The target is a ferric uptake regulator family protein from Mucilaginibacter.

Target sequence: MTHFNLTATALPDEFVQYCHLHQYNLSVKKKHIIAHVLKLADDADVDTLSRHIRINGVKVSTSSIYLVLQWLIEHGFVVKTVNGRSEVYYRPVSPMVN

Starting minibinder sequence: NEIADQAADFAQVPLEENKENLRILEGLAQDHLRTAARLVRRIATLRPGSGEARALTRRVRRLRRQAREFAVEMVIIAQEIREQEAAQGQ

The two are predicted to dock like this:
């Protein structure tokens, strides 16, 4: 069996090491949101990200997603892109080492 | 109930992080409302019922809904900040 359940997401080792080094203690819900964000292969808007997280069984508010995204941008894990129509998209800076 | 669930979430968050979260949500709400206002003015210049007018109308509705959600959570976070500060004797 070579298929994996992509909805069962662990935090990347680099991120875990970063939090340990800087002694950031993140809530379980925040960690779940971060895991889904850092796994994105393509740009996503908040509505798309919210749907992906909720399909995987995590109940989240839109505000929680925006707060997590802002935190990740400030810490250098996520890039925000605004197109010429003022549409906002997010992607991880280094989405996967593998 | 949803309000109680949200309050429990923010009770687990450190005071300084809640203060930052409040500031961030306030800025997001303002930006969403400003964008919605600009789009309403643009819709007024379009043919009623055109594809672009309908698309921008949906975007306005989404922005306003999200701003309302931010406002509700800001009230919850502000109350949690007051409780955390009282517990610290400030």
């Amino acid at each position: 069996m070579t298929h994996f359940n992509l909805t069962a997401t662990a935090l990347p080792d680099e991120f875990v090491q970063y939090c340990h080094l800087h002694q950031y203690n993140l809530s379980v819900k925040k960690k779940h949101i971060i895991a889904h964000v850092l796994k994105l292969a393509d740009d996503a808007d908040v509505d798309t990200l919210s749907r992906h997280i909720r399909i995987n069984g995590v109940k989240v508010s839109t505000s929680s997603i925006y707060l997590v995204l802002q935190w990740l941008i400030e810490h250098g894990f996520v890039v925000k892109t605004v197109n010429g129509r003022s549409e906002v998209y997010y992607r991880p800076v280094s989405p996967m080492v593998n | 109930n949803e309000i109680a669930d949200q309050a429990a979430d923010f009770a687990q968050v450190p005071l300084e992080e809640n203060k930052e979260n409040l500031r961030i949500l306030e800025g997001l709400a303002q930006d969403h409302l400003r964008t919605a206002a600009r789009l309403v003015r643009r819709i007024a210049t379009l043919r009623p019922g055109s594809g672009e007018a309908r698309a921008l109308t949906r975007r306005v509705r989404r922005l306003r809904r999200q701003a309302r959600e931010f406002a509700v959570e800001m009230v919850i976070i502000a109350q949690e900040i007051r409780e955390q500060e009282a517990a610290q004797g400030q």

All structures and binding outcomes here are computed predictions, with no affinity measurements behind them.

Round 1. With the starting design as the baseline, what does the replacement R23T do in the binder's second helix?

Prediction: It is expected to be tolerated, with little change. Neither Arg23 nor Thr23 keeps a steady contact with the target, which probably explains why length and charge matter little here. The baseline stays.

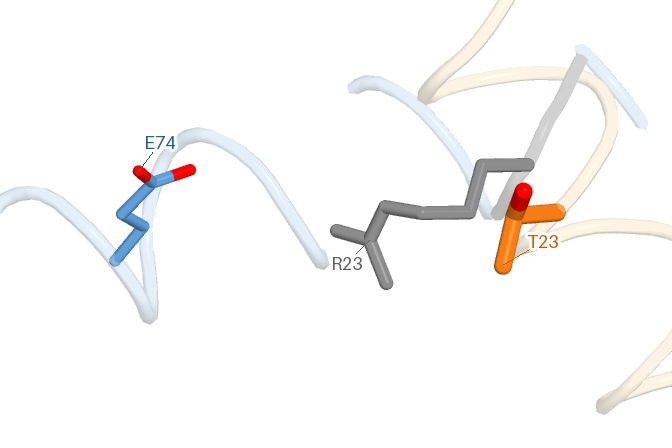
R23T near target Glu74, with the old side chain in gray, the new one in orange and the target residue in blue. Throughout, dashed lines are the polar contacts of just the one model drawn; the discussion ignores those that don't recur across predictions.

Round 2. How does N21Y/R23K, both in helix 2, compare with the baseline?

Prediction: The pair scores below it and is dropped. Binder Asn21 rests against target Leu67; Tyr21 keeps that contact and adds a hydrogen bond to target Lys30. Position 23 stays out of contact, while binder Glu73 loses its packing on target Ser63. The larger ring may disturb the fit, so an extra hydrogen bond need not mean a net gain.

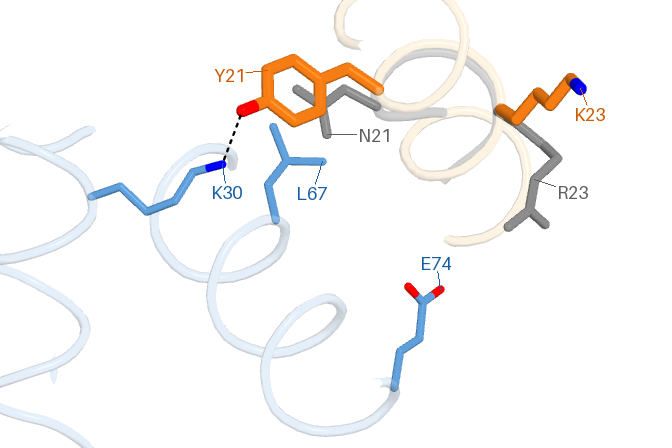
N21Y/R23K with target Lys30, Leu67 and Glu74.

Round 3. What follows from E73Y in helix 3?

Prediction: The variant scores about level with the baseline, which stands. Binder Glu73 packs against target Ser63, and tyrosine reaches Ser61 as well. Losses elsewhere may cancel that gain: binder Leu25 leaves target Ser63, and the hydrogen bonds from binder Gln66 to target Asp47 and binder Glu69 to target Thr62 disappear.

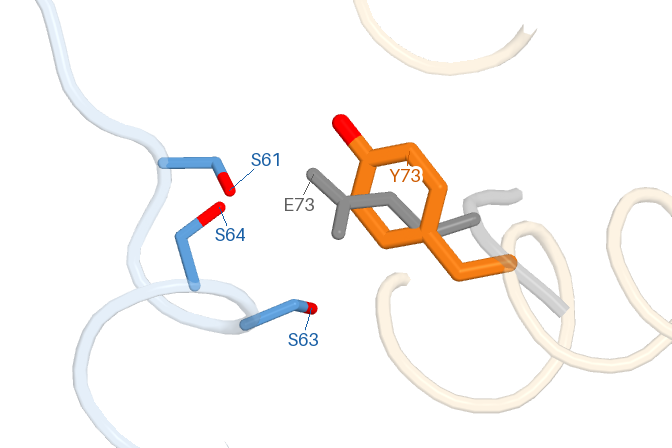
E73Y beside target Ser61, Ser63 and Ser64.

Round 4. How does the binder fare with two methionines, N21M/F70M?

Prediction: The pair is predicted to be severely damaging and is not kept. In the baseline, Asn21 touches target Leu67, and Phe70 in helix 3 lies against target Thr62, Ser63 and Tyr66. The variant cannot be placed reliably on the target, so its contacts are unknown. Trading a rigid ring for a flexible chain could be costly, but neither replacement is tested alone.

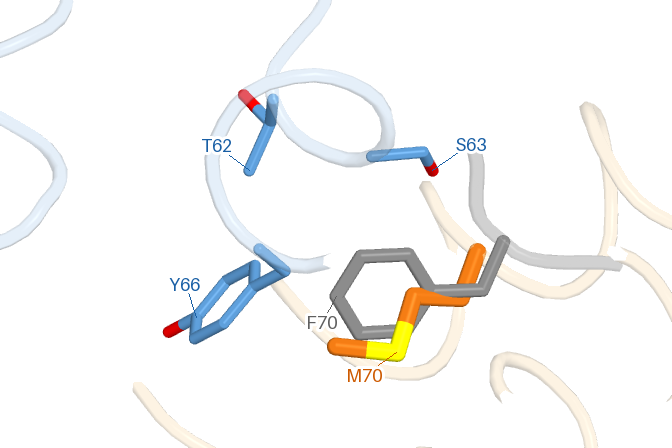
F70M with target Thr62, Ser63 and Tyr66.

Round 5. What is the effect of E17D/E69R, in helices 2 and 3?

Prediction: This is expected to be a much weaker binder, so the baseline holds. The shorter Asp17 loses Glu17's salt bridge to target Lys30, and binder Arg69 only grazes target Thr62, to which Glu69 hydrogen-bonds. The binder also shifts, losing its Leu25 packing on target Ser63, its His32 hydrogen bond to target Tyr66 and its Arg62 salt bridge to target Asp47. Either replacement could contribute.

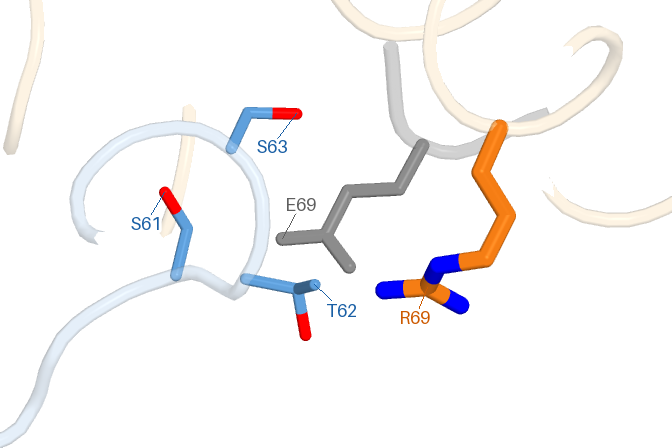
E69R near target Ser61, Thr62 and Ser63.

Round 6. What happens with E17Y/E69S at the same positions?

Prediction: The combination scores far below the baseline and is set aside. Binder Tyr17 finds no lasting partner in place of target Lys30, and binder Ser69 gives up the hydrogen bond to target Thr62 for a faint touch on Ser63. Binder Phe10 gains packing on target Leu67, apparently too little to compensate.

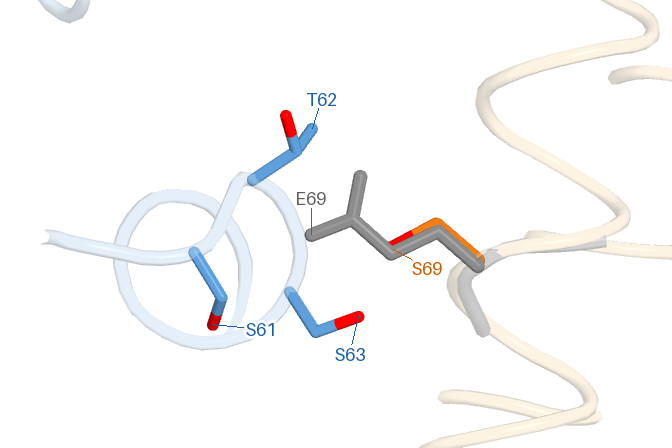
E69S alongside target Ser61, Thr62 and Ser63.

Round 7. What does E17Q do on its own?

Prediction: It is predicted to be tolerated, leaving the baseline in place. Neutral Gln17 loses the salt bridge to target Lys30 at no evident cost. That bridge therefore seems dispensable, which casts suspicion on position 69 in the previous two rounds, although aspartate or tyrosine at 17 could carry penalties of their own.

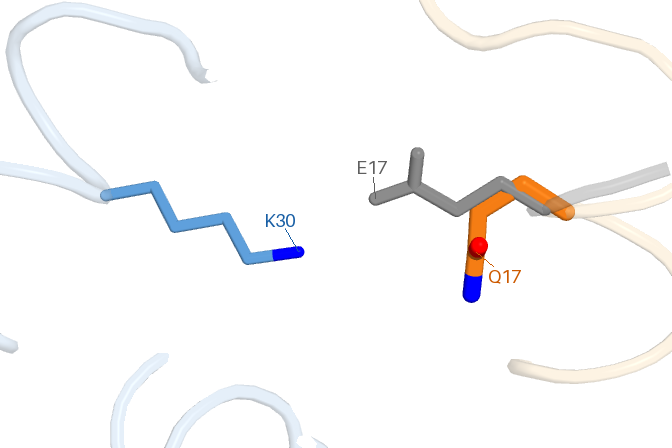
E17Q with target Lys30.

Round 8. How does H32A in helix 2 affect the design?

Prediction: It is predicted to impair binding and is discarded. Binder His32 both packs against target Tyr66 and hydrogen-bonds to it, while alanine does neither. The binder moves, losing Leu25's contact with target Ser63, Arg59's hydrogen bond to the backbone of target Arg85, and Gln66's to target Asp47. The histidine ring plausibly helps hold the binder in position.

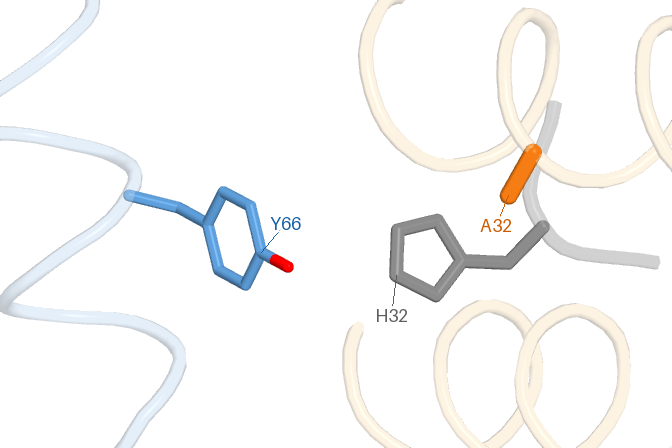
H32A next to target Tyr66.

Round 9. Farther along helix 2, what comes of T45S?

Prediction: Binding is expected to stay about the same, and the baseline is unchanged. Neither Thr45 nor Ser45 engages the target consistently, so removing a methyl group here appears to cost the interface nothing.

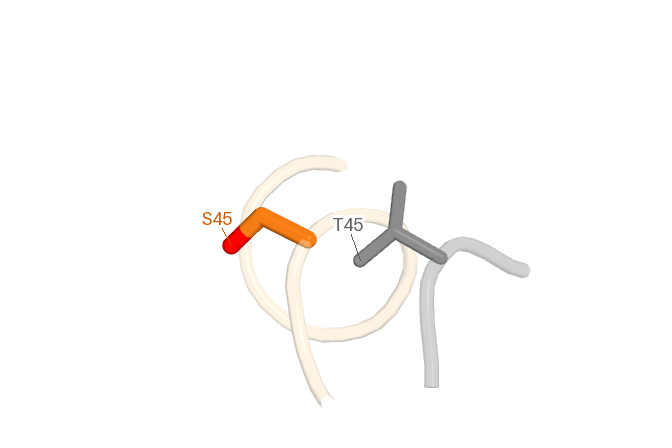
T45S, with no target residue near enough to be drawn.

Round 10. Where does R23K alone stand?

Prediction: It scores on a par with the baseline and is not adopted. Lys23 keeps the positive charge and, like arginine, has no stable target contact. This suggests that N21Y accounts for the decline in round 2.

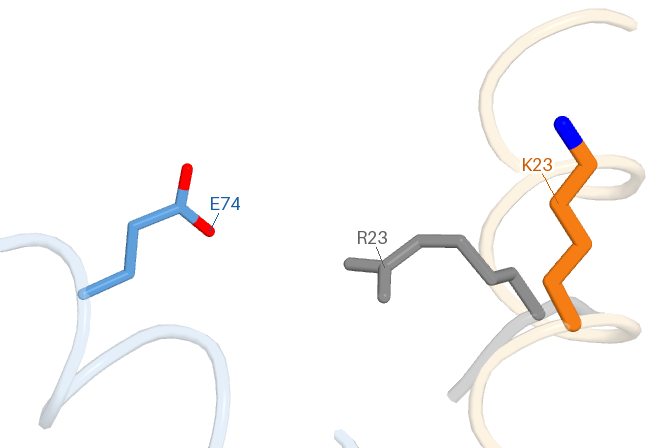
R23K near target Glu74.

Round 11. What does Q66E do in helix 3?

Prediction: It is predicted to improve binding and becomes the baseline. Binder Gln66 hydrogen-bonds to target Asp47 and Tyr66 and packs against Thr62. Glutamate gives up the Asp47 bond, keeps the other contacts and adds packing on target Tyr66. A carboxylate may accept the tyrosine's hydrogen bond more readily, enough to outweigh having an acidic neighbor.

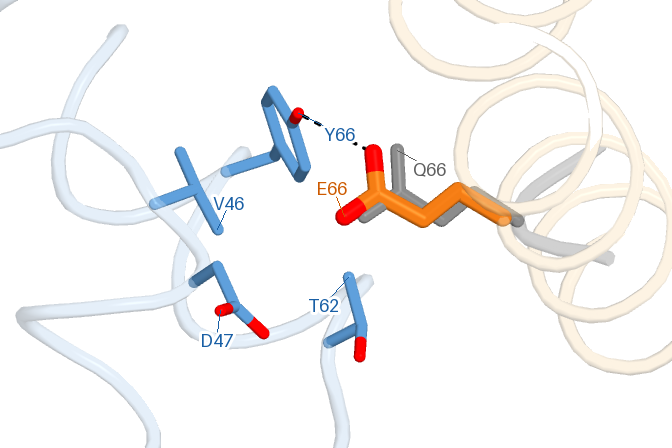
Q66E among target Val46, Asp47, Thr62 and Tyr66.

Round 12. With Glu66 in the binder, how does E69F fare?

Prediction: The replacement is expected to hurt, so Glu69 remains. Phenylalanine cannot make glutamate's hydrogen bond to target Thr62 and settles on no other target residue. Binder Phe10 picks up target Leu67, while binder Leu25 loses target Ser63. As in rounds 5 and 6, the decline accompanies a loosened hold on target Thr62.

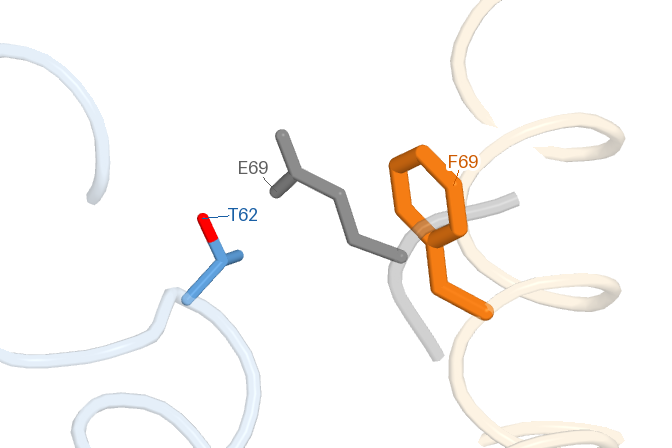
E69F with target Thr62.

Round 13. What is the result of E73S?

Prediction: It is predicted to be highly advantageous and joins Q66E in the baseline. Where binder Glu73 only packs against target Ser63, Ser73 forms a hydrogen bond to it. Helix 1 gains contacts too, with binder Gln6 on target Ser61 and binder Phe10 on target Leu67. A small hydroxyl side chain may allow a closer fit than either glutamate or the bulky tyrosine of round 3.

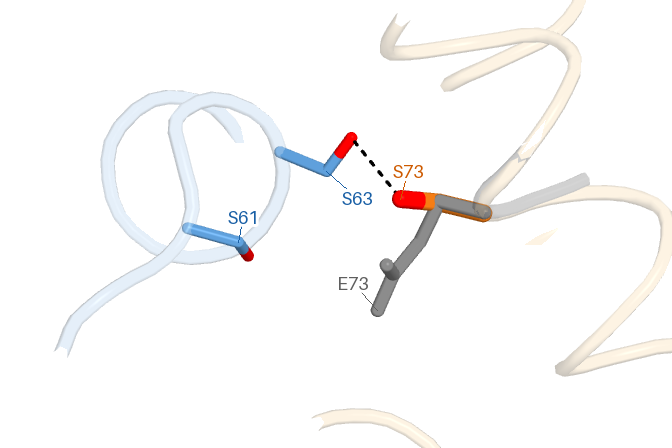
E73S beside target Ser61 and Ser63.

Round 14. How does A55W, early in helix 3, compare?

Prediction: It is expected to be tolerated without a clear benefit, and is not carried forward. Binder Ala55 has no steady partner, whereas tryptophan lies against target Arg85 and Glu87. The contacts do not explain why this added packing brings no gain.

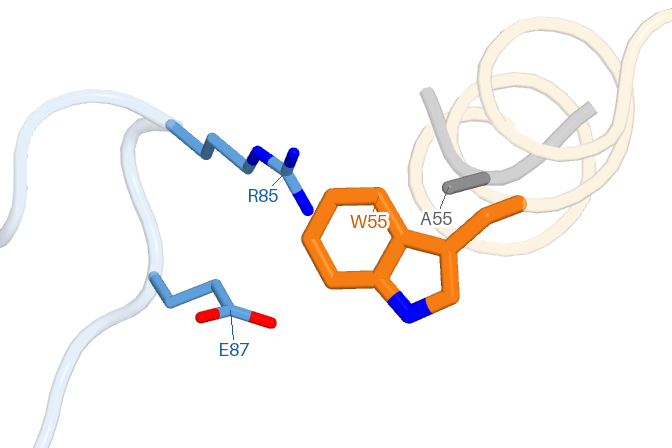
A55W with target Arg85 and Glu87.

Round 15. What happens when R59N/R62K is made in helix 3?

Prediction: The variant is expected to be a stronger binder and takes over as the baseline. Asn59 keeps Arg59's hydrogen bonds to the backbone of target Arg85 and Ser86 but sheds its packing and salt bridge with Glu87. Binder Arg62 by now only brushes target Asp47, whereas Lys62 forms a salt bridge with target Asp45. Target Arg85 gains a salt bridge from binder Glu52 and packing from Ala55, and binder Glu69 adds packing on target Thr62. Removing a positive charge near target Arg85 may help, but the two replacements cannot be credited separately.

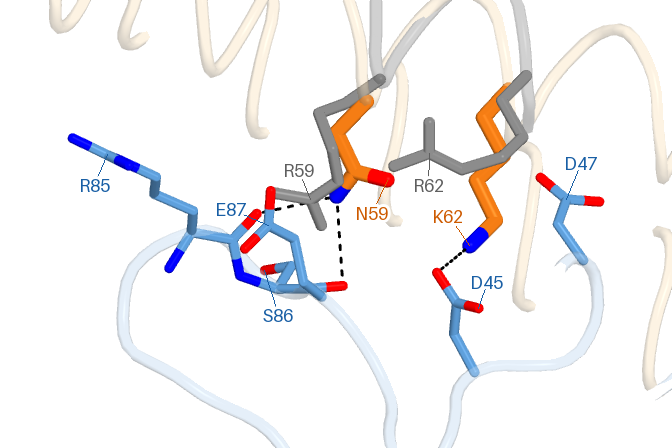
R59N/R62K with target Asp45, Asp47, Arg85, Ser86 and Glu87.

Round 16. What does E69H do on this baseline?

Prediction: It scores about the same, and Glu69 is retained. Histidine loses the hydrogen bond to target Thr62 but still packs against it, unlike the arginine, serine and phenylalanine tried here. Staying in contact may matter more than the bond itself, though those variants arise on different baselines.

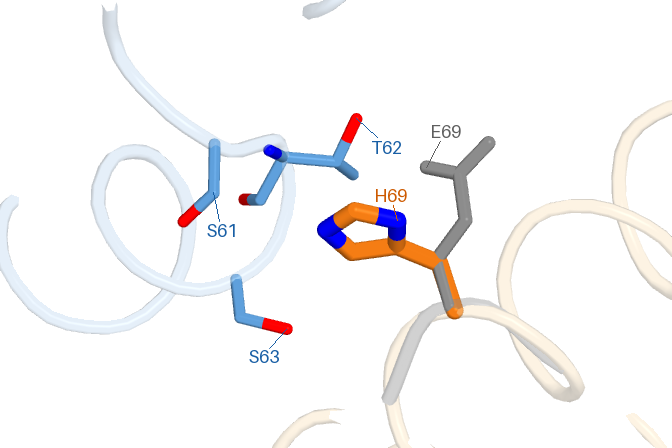
E69H near target Ser61, Thr62 and Ser63.

The best design overall comes from round 15, carries R59N/R62K/Q66E/E73S and is expected to be a much stronger binder than the start, with a confidently modelled interface.

Final sequence: NEIADQAADFAQVPLEENKENLRILEGLAQDHLRTAARLVRRIATLRPGSGEARALTRNVRKLRREAREFAVSMVIIAQEIREQEAAQGQ

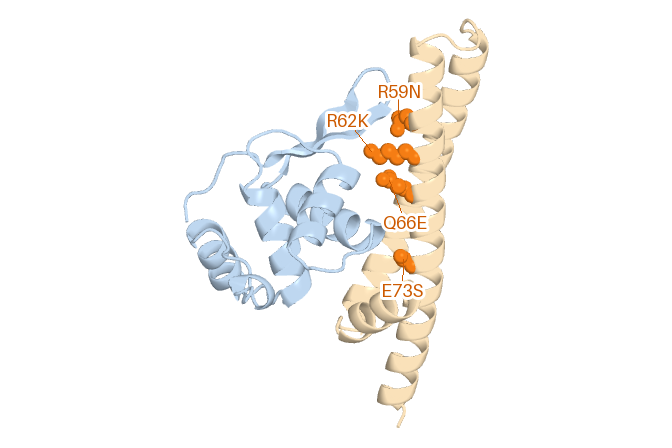
The whole final complex, with the target in pale blue, the binder in pale orange and the side chains that differ from the start as orange spheres.

The predictions favor a binder that fits closely around the target helix bearing Thr62, Ser63, Tyr66 and Leu67. On binder helix 3, that means a small hydrogen-bonding serine at 73 for target Ser63, glutamate at 66 for target Tyr66, and glutamate or histidine at 69 to stay against target Thr62. The binder's His32 ring, and probably Phe70, should remain on target Tyr66, supported by Leu28, while binder Phe10, Asn21, Ile24 and Leu25 cover target Leu67. At the edge, the favored pair is binder Asn59, bonding to the backbone of target Arg85 and Ser86, with Lys62 facing target Asp45.

Binder positions 23, 45 and 55 appear permissive for the residues tried, and 17 need not be charged. The predictions argue against alanine at 32, phenylalanine at 69 and probably tyrosine at 21. Arginine or serine at 69 and methionine at 21 or 70 also call for caution, though that evidence comes only from paired replacements.